A flat, greasy patch framed by charged and polar groups is an awkward surface to bind. The patch rewards oily and aromatic side chains, while the histidines, the charges and the exposed loop backbone around it call for hydrogen bonds. This site, on a transthyretin/hydroxyisourate hydrolase domain-containing protein from Pseudomonadota, poses both demands at once. The binder is a nanobody, a single antibody domain that reaches its target mainly through three loops, CDR1 to CDR3.

Target sequence: MPIISSHILDSVNGCHAAGIRVACSRLQPSGDREKVTDTQADESGRITITVDTTQDAQGTRYELVFFTREYFSQRPDNDHTKPTSPVNESVVHLDLSSVSERCHVPMMISPHSYSLWWSGGNH
Starting nanobody sequence: QVQLVESGGGLVQSGDSLRLSCTASGRTSSIFFMGWYRQAPGKRRELVADIFNNGNTYYADSVKGRFTISRDNTKDTVYLQMNSLKPEDTAVYYCNAFHMAEQKEYWGKGTQVTVSS

The predicted pose of the binder on its target:
Amino acid sequence: MPIISSHILDSVNGCHAAGIRVACSRLQPSGDREKVTDTQADESGRITITVDTTQDAQGTRYELVFFTREYFSQRPDNDHTKPTSPVNESVVHLDLSSVSERCHVPMMISPHSYSLWWSGGNH
Amino acid sequence: QVQLVESGGGLVQSGDSLRLSCTASGRTSSIFFMGWYRQAPGKRRELVADIFNNGNTYYADSVKGRFTISRDNTKDTVYLQMNSLKPEDTAVYYCNAFHMAEQKEYWGKGTQVTVSS
Repeated sequence: MPIISSHILDSVNGCHAAGIRVACSRLQPSGDREKVTDTQADESGRITITVDTTQDAQGTRYELVFFTREYFSQRPDNDHTKPTSPVNESVVHLDLSSVSERCHVPMMISPHSYSLWWSGGNH
Repeated sequence: QVQLVESGGGLVQSGDSLRLSCTASGRTSSIFFMGWYRQAPGKRRELVADIFNNGNTYYADSVKGRFTISRDNTKDTVYLQMNSLKPEDTAVYYCNAFHMAEQKEYWGKGTQVTVSS
């Protein structure tokens, strides 16, 4: 059963994005959608999601939703006098068909931008 | 590419102090944070303390008030000052760094800290 993992880093505050919500859904090519989990990053800004892919149809994808605006709005240092960012959530779709053990997709976030990358390759 | 070299582990008694150090070498200008994890036998590796490039620090609840992370003027060496050590602090302590430009996490080989009662 492959593992989806991430490490979410808050680039503005220079910290781990502890407690950020992350939701994972299975998207079948038929159009069926199934929630896998709705979780929060731990105190080190990390998530781990074990997925059962044994029943997946060809073309099944996995969607991660990172609730980035919610995270920043709840920070103690949030400046409520500034406009709310229209970037509500950060979303990635993953193809796990070639993943045997782990798919690690770290993310660096700010209120108005994010970068996400895959780091499960050799090198 | 970054290499992390740890030192300072050892055997101490409950209540004692110990100071760990970790030096990064190589392409160190892009390090976003350096810090320490620990792993006791039969337990998961857990974050102990971090220091970020802006100077912000993080401490696990279990070590707050007893451990202090700091760094030298070059920012390539971090220290973990461990005061009021308890037997439950016994673990292998791993230095850890995140390199922004490579988008890569680096780990040291670990140093053993043993606290006898």

Both chains are numbered sequentially from their first residue, so the nanobody numbers follow no antibody scheme. On the target, L9, M108 and W117 supply the greasy surface, H7, H16, E43 and R46 the polar and charged groups, and S11, N13 and S44 belong to loops. Everything below, structures and binding effects alike, comes from calculation; no experiment has tested it. Each trial changes the working design, meaning the best one so far.

### Trial 1: F98I

This replacement puts isoleucine at F98, in CDR3. In the F98I variant, recognition of the target is predicted to be poorer than in the working design, which stays as it was. F98 lies against the target's L9, M108 and W117; I98 keeps L9 and W117 but loses M108, and the binder's F33 also loses L9. The shrinking greasy contact, at both positions together, may be the reason.

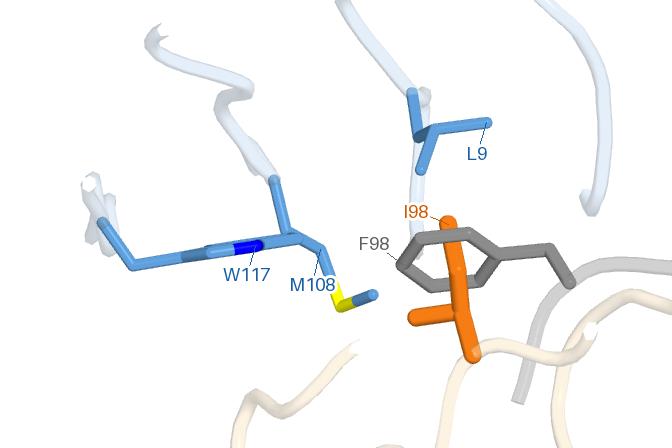
F98I, with the old side chain in gray, the new one in orange and the target's L9, M108 and W117 in blue. Only one of the repeated predictions is pictured each time, with dashes for its possible hydrogen bonds; some don't hold up in repeat predictions, and the text doesn't count them.

### Trial 2: Q103E

Here glutamate replaces Q103, also in CDR3. Relative to the working design, Q103E is not predicted to alter the association with the target appreciably, and it is not carried forward. Q103 rests on the target's W117 and hydrogen-bonds to it through its own backbone. E103 keeps both contacts and adds a hydrogen bond to S115, which seems to bring little net benefit.

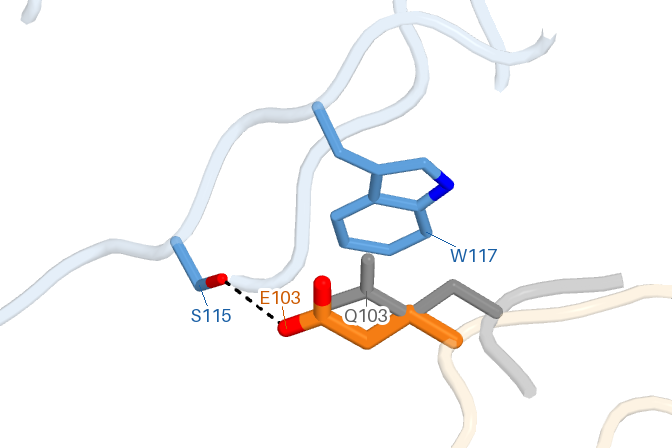
Q103E beside the target's S115 and W117.

### Trial 3: Q103M

The same position now receives methionine. When Q103M is introduced, the modelled complex is about as tight as before, and the working design remains unchanged. M103 retains both the backbone hydrogen bond to the target's W117 and the contact with its side chain. Exchanging a polar side chain for an oily one leaves these contacts intact, which may be why little changes.

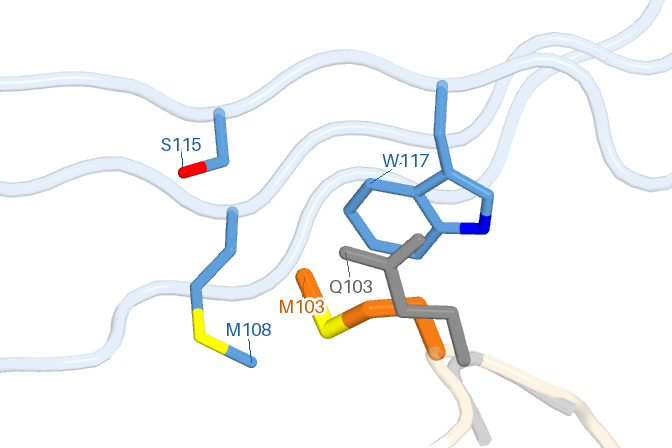
Q103M with the target's M108, S115 and W117.

### Trial 4: F98L

Leucine takes the place of F98. In the F98L variant, recognition of the target is predicted to be about equal to that of the working design, which is kept. L98 makes only marginal contact with the target's L9 and M108, and none is listed with W117. The contacts do not explain why so much can be lost at this position at no clear cost.

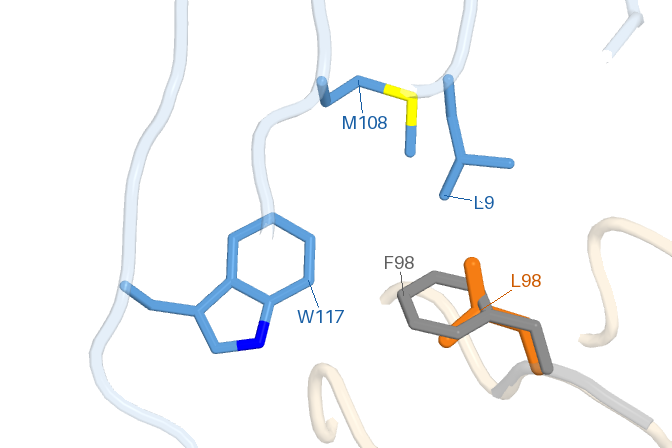
F98L with the target's L9, M108 and W117.

### Trial 5: Q103D

Aspartate, one carbon shorter than glutamate, replaces Q103. Relative to the working design, Q103D is predicted to weaken the association with the target, and it is dropped. D103 still lies against the target's W117, but the hydrogen bond from the binder's backbone is gone. Since E103 and M103 both keep that bond, its loss is a plausible reason.

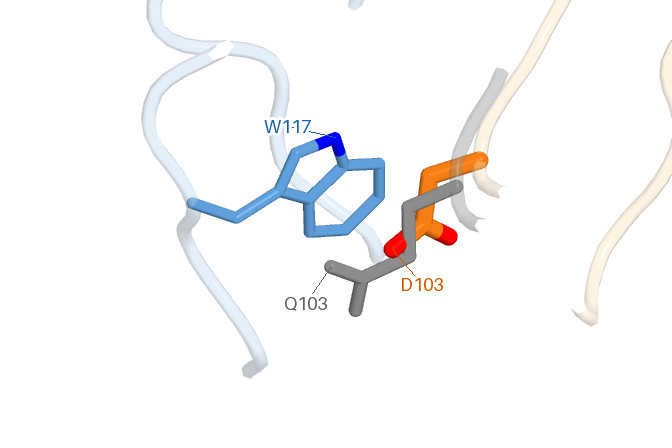
Q103D beside the target's W117.

### Trial 6: N56F

In CDR2, phenylalanine replaces N56. When N56F is introduced, the complex with the target is predicted to be far weaker, so the working design keeps N56. The asparagine side chain hydrogen-bonds to the backbone of the target's N13. Phenylalanine cannot make such a bond, and the model cannot place its bulky ring with confidence; the lost polar contact probably contributes.

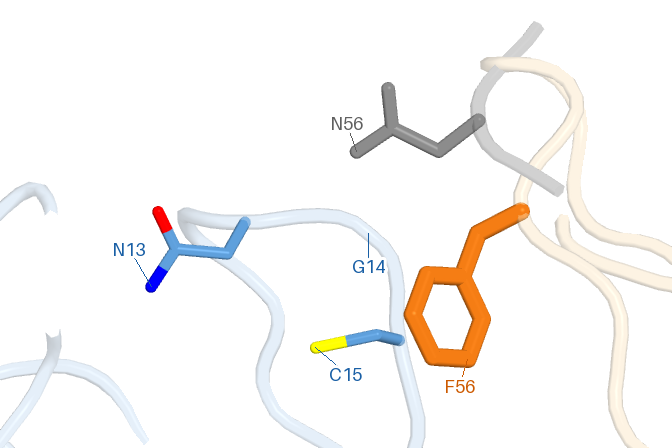
N56F near the target's N13, G14 and C15.

### Trial 7: F33Y/Y58F

Two replacements arrive together: tyrosine for F33 in CDR1, and phenylalanine for Y58 in CDR2. In the F33Y/Y58F variant, recognition of the target is predicted to be improved over the working design, and both are carried forward. Y33 touches the same target residues as F33 did: H7, L9 and H16. F58 settles more fully against E43, which Y58 only grazed. That contact may help, but the pair cannot be separated.

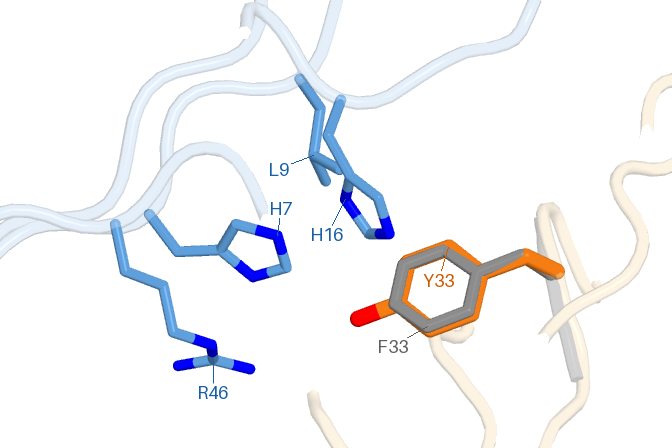
F33Y with the target's H7, L9, H16 and R46.

### Trial 8: N56G

Glycine now replaces N56, removing its side chain. Relative to the working design, N56G is predicted to weaken the association with the target, and N56 stays. The hydrogen bond to the backbone of the target's N13 disappears, and G56 has no consistent contact to offer instead. As with N56F, losing the polar side chain is a likely reason.

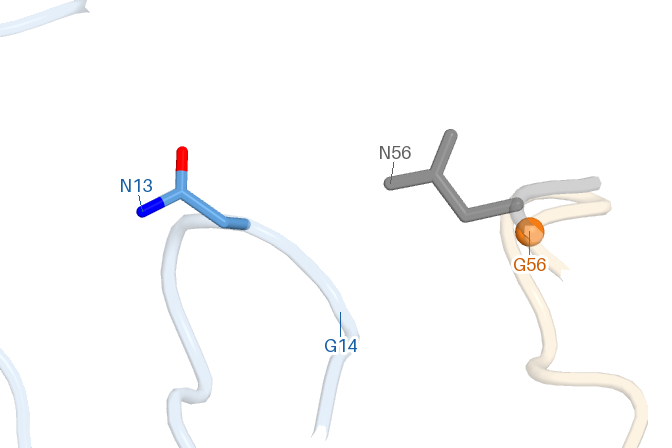
N56G near the target's N13 and G14.

### Trial 9: Q103K

Lysine replaces Q103. When Q103K is introduced, the complex with the target is predicted to be tighter, and K103 joins the working design. The new side chain gives up a hydrogen bond that Q103 had been making to the target's S115, while the backbone hydrogen bond to W117 and the contact with that residue persist. These contacts do not explain the gain.

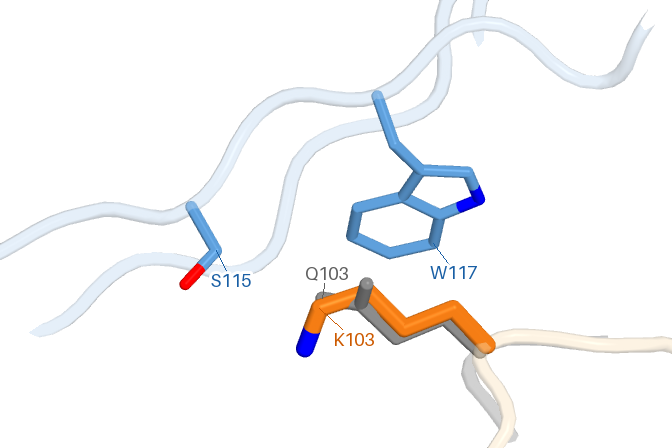
Q103K with the target's S115 and W117.

### Trial 10: D50L/N54H

Two CDR2 replacements come together: leucine for D50 and histidine for N54. In the D50L/N54H variant, recognition of the target is predicted to be far poorer than in the working design, which is retained. L50 loses the hydrogen bond to the target's H16 and hardly meets it. H54 exchanges a hydrogen bond to the backbone of N13 for bonds to the backbone of S11 and V12, and lies against V12, N13 and G14. Leucine's inability to hydrogen-bond H16 is a likely factor, though the pair is not resolved.

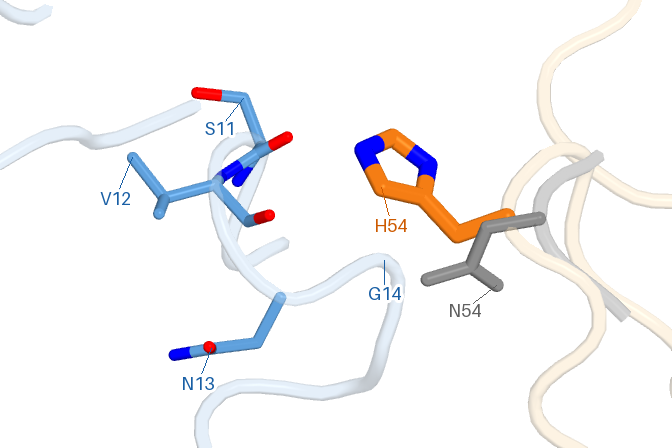
N54H with the target's S11, V12, N13 and G14.

### Trial 11: F52V

Valine replaces F52 in CDR2. Relative to the working design, F52V is predicted to weaken the association with the target greatly, and F52 stays. F52 covers the target's G14, C15 and H16; V52 reaches only G14, and the binder's F32 loses S11. New hydrogen bonds from Y33 to H7 and from K103 to S115 do not compensate. Valine is probably too small here.

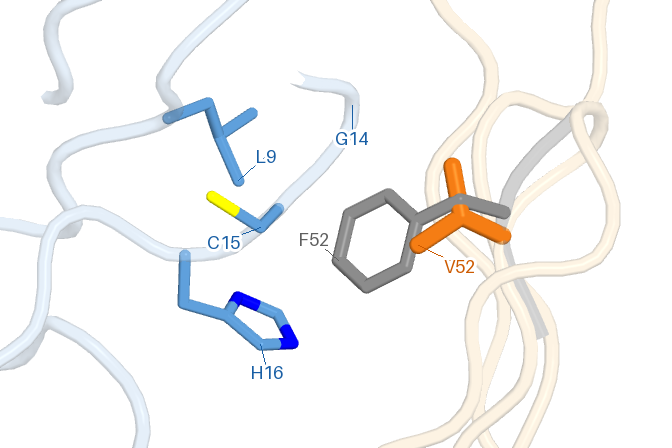
F52V with the target's L9, G14, C15 and H16.

### Trial 12: F58I/F98W

Isoleucine replaces F58 while tryptophan replaces F98. When F58I/F98W is introduced, the complex with the target is predicted to be weaker, and neither replacement is kept. W98 still lies on the target's L9, M108 and W117. I58, however, only grazes H16 and E43 and loses S44, while N56 loses its hydrogen bond to the backbone of N13. L47 gains contact with E43 and S44, and Y33 with H16. The smaller side chain at 58 is one possible cause, not an isolated one.

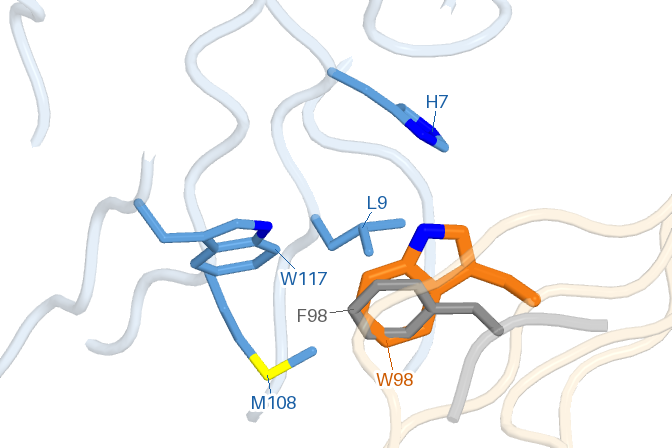
F98W with the target's H7, L9, M108 and W117.

### Trial 13: Y33R/D50E

Arginine replaces Y33, and glutamate replaces D50. In the Y33R/D50E variant, recognition of the target is predicted to be far poorer than in the working design, which is unchanged. E50 preserves the hydrogen bond to the target's H16, but R33 barely meets H7 and L9, where Y33 had rested. A charged side chain suits greasy L9 poorly, a likely but unisolated cause.

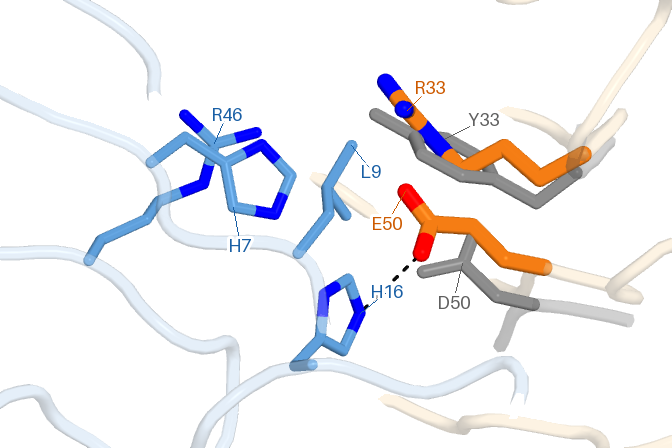
Y33R and D50E with the target's H7, L9, H16 and R46.

### Trial 14: F32V

Valine replaces F32 in CDR1. Relative to the working design, F32V is predicted to weaken the association with the target greatly, and F32 remains. The phenylalanine spans the target's L9, S11, G14 and M108; V32 has no consistent contact. F58 also loses H16 and S44, though Y33 gains H16 and L47 gains S44. Valine's small size probably leaves the greasy patch uncovered.

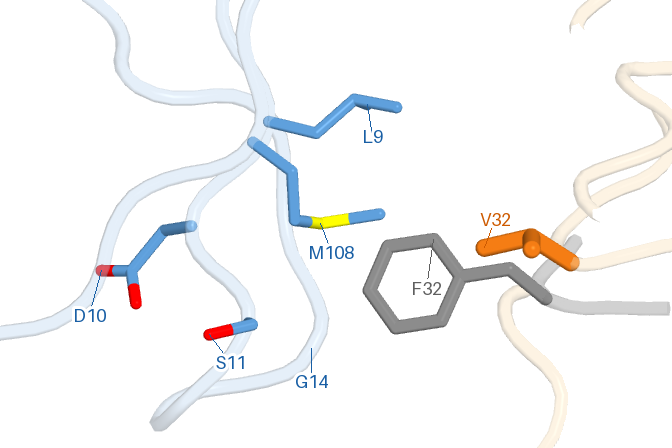
F32V with the target's L9, D10, S11, G14 and M108.

### Trial 15: F32Y

Tyrosine, similar in size but carrying a hydroxyl, replaces F32. When F32Y is introduced, the complex with the target is predicted to be weaker, and F32 is kept. Y32 loses L9 and only brushes the target's D10, S11, G14 and M108. N54 also loses its hydrogen bond to the backbone of N13. The added polarity may suit this greasy spot poorly.

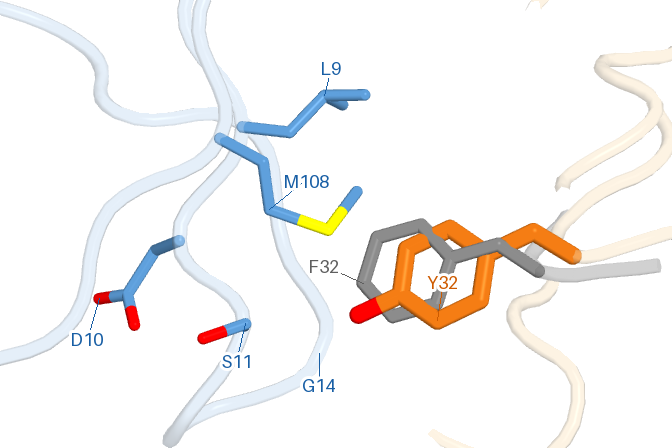
F32Y with the target's L9, D10, S11, G14 and M108.

### Trial 16: Y33G/F98L

Glycine replaces Y33 and leucine replaces F98. In the Y33G/F98L variant, recognition of the target is predicted to be far poorer than in the working design, which stands. G33 has no side chain to cover the target's H7 and L9, while L98 lies against those same two residues but loses M108 and W117. F98L alone made little difference in an earlier background, so the missing ring at 33 is the likelier cause, without being proven.

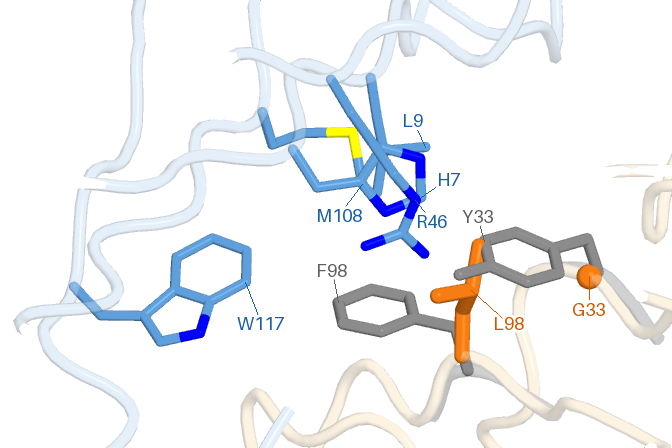
Y33G and F98L with the target's H7, L9, R46, M108 and W117.

### Trial 17: A101L

Leucine replaces A101 in CDR3. Relative to the working design, A101L is predicted to strengthen the association with the target, and L101 is carried forward. Neither alanine nor leucine makes consistent contact with the target here, so the contacts do not explain the gain.

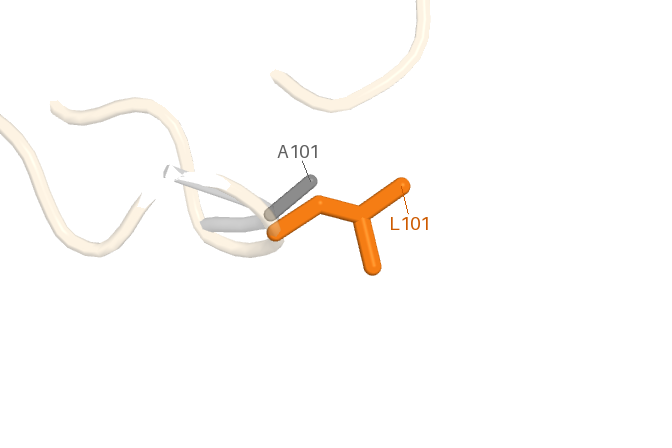
A101L, with no target residue close enough to be drawn.

### Trial 18: F52Y

Tyrosine replaces F52. When F52Y is introduced, the complex with the target is predicted to be far weaker, and F52 stays. Y52 still lies against the target's G14 and C15, and it hydrogen-bonds to both the backbone and the side chain of H16. Yet F32 loses G14, N56 loses a hydrogen bond to the backbone of G14, and F58 loses S44. The added hydroxyl may disturb a spot that suits a plain ring.

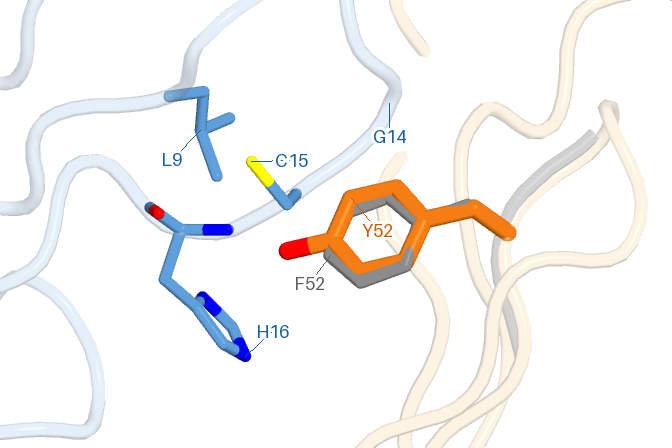
F52Y with the target's L9, G14, C15 and H16.

### The resulting design

The best design overall carries F33Y, Y58F, Q103K and A101L, and is predicted to bind far better than the start. Whether it binds in reality is unknown.

Final nanobody sequence: QVQLVESGGGLVQSGDSLRLSCTASGRTSSIFYMGWYRQAPGKRRELVADIFNNGNTFYADSVKGRFTISRDNTKDTVYLQMNSLKPEDTAVYYCNAFHMLEKKEYWGKGTQVTVSS

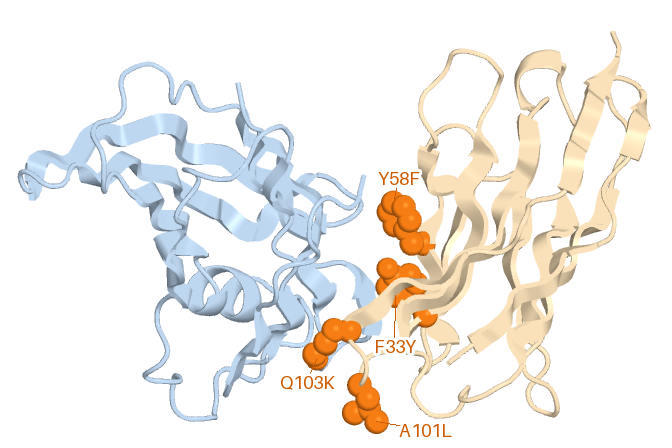
The whole complex, with the target in pale blue, the nanobody in pale orange and the side chains that differ from the start as orange spheres.

### What this target wants from a binder

The predictions favor plain phenylalanine at 32 and 52, covering the target's L9, G14, C15, H16 and M108. At both positions, valine and tyrosine fare worse. An aromatic ring at 33 also looks valuable against H7 and L9, although arginine and glycine were tried there only alongside other replacements. Phenylalanine at 58 belongs to a favorable pair, so its own share is uncertain.

Around the rim, N56 should keep its side chain for the loop backbone at N13; both phenylalanine and glycine are predicted to cost binding. An acid at 50 can hydrogen-bond H16, but its value was never isolated.

CDR3 is more forgiving. Position 98 accepts leucine but not isoleucine, for reasons the contacts leave open. Position 103 favors lysine, tolerates glutamate and methionine, and disfavors aspartate. The backbone hydrogen bond to W117 may matter there, although it is absent from the final design's predicted contacts. Leucine at 101 helps without touching the target.

Above all, the predictions advise against shrinking the central rings, adding a hydroxyl at 32 or 52, or assuming that a new hydrogen bond repays lost contact elsewhere.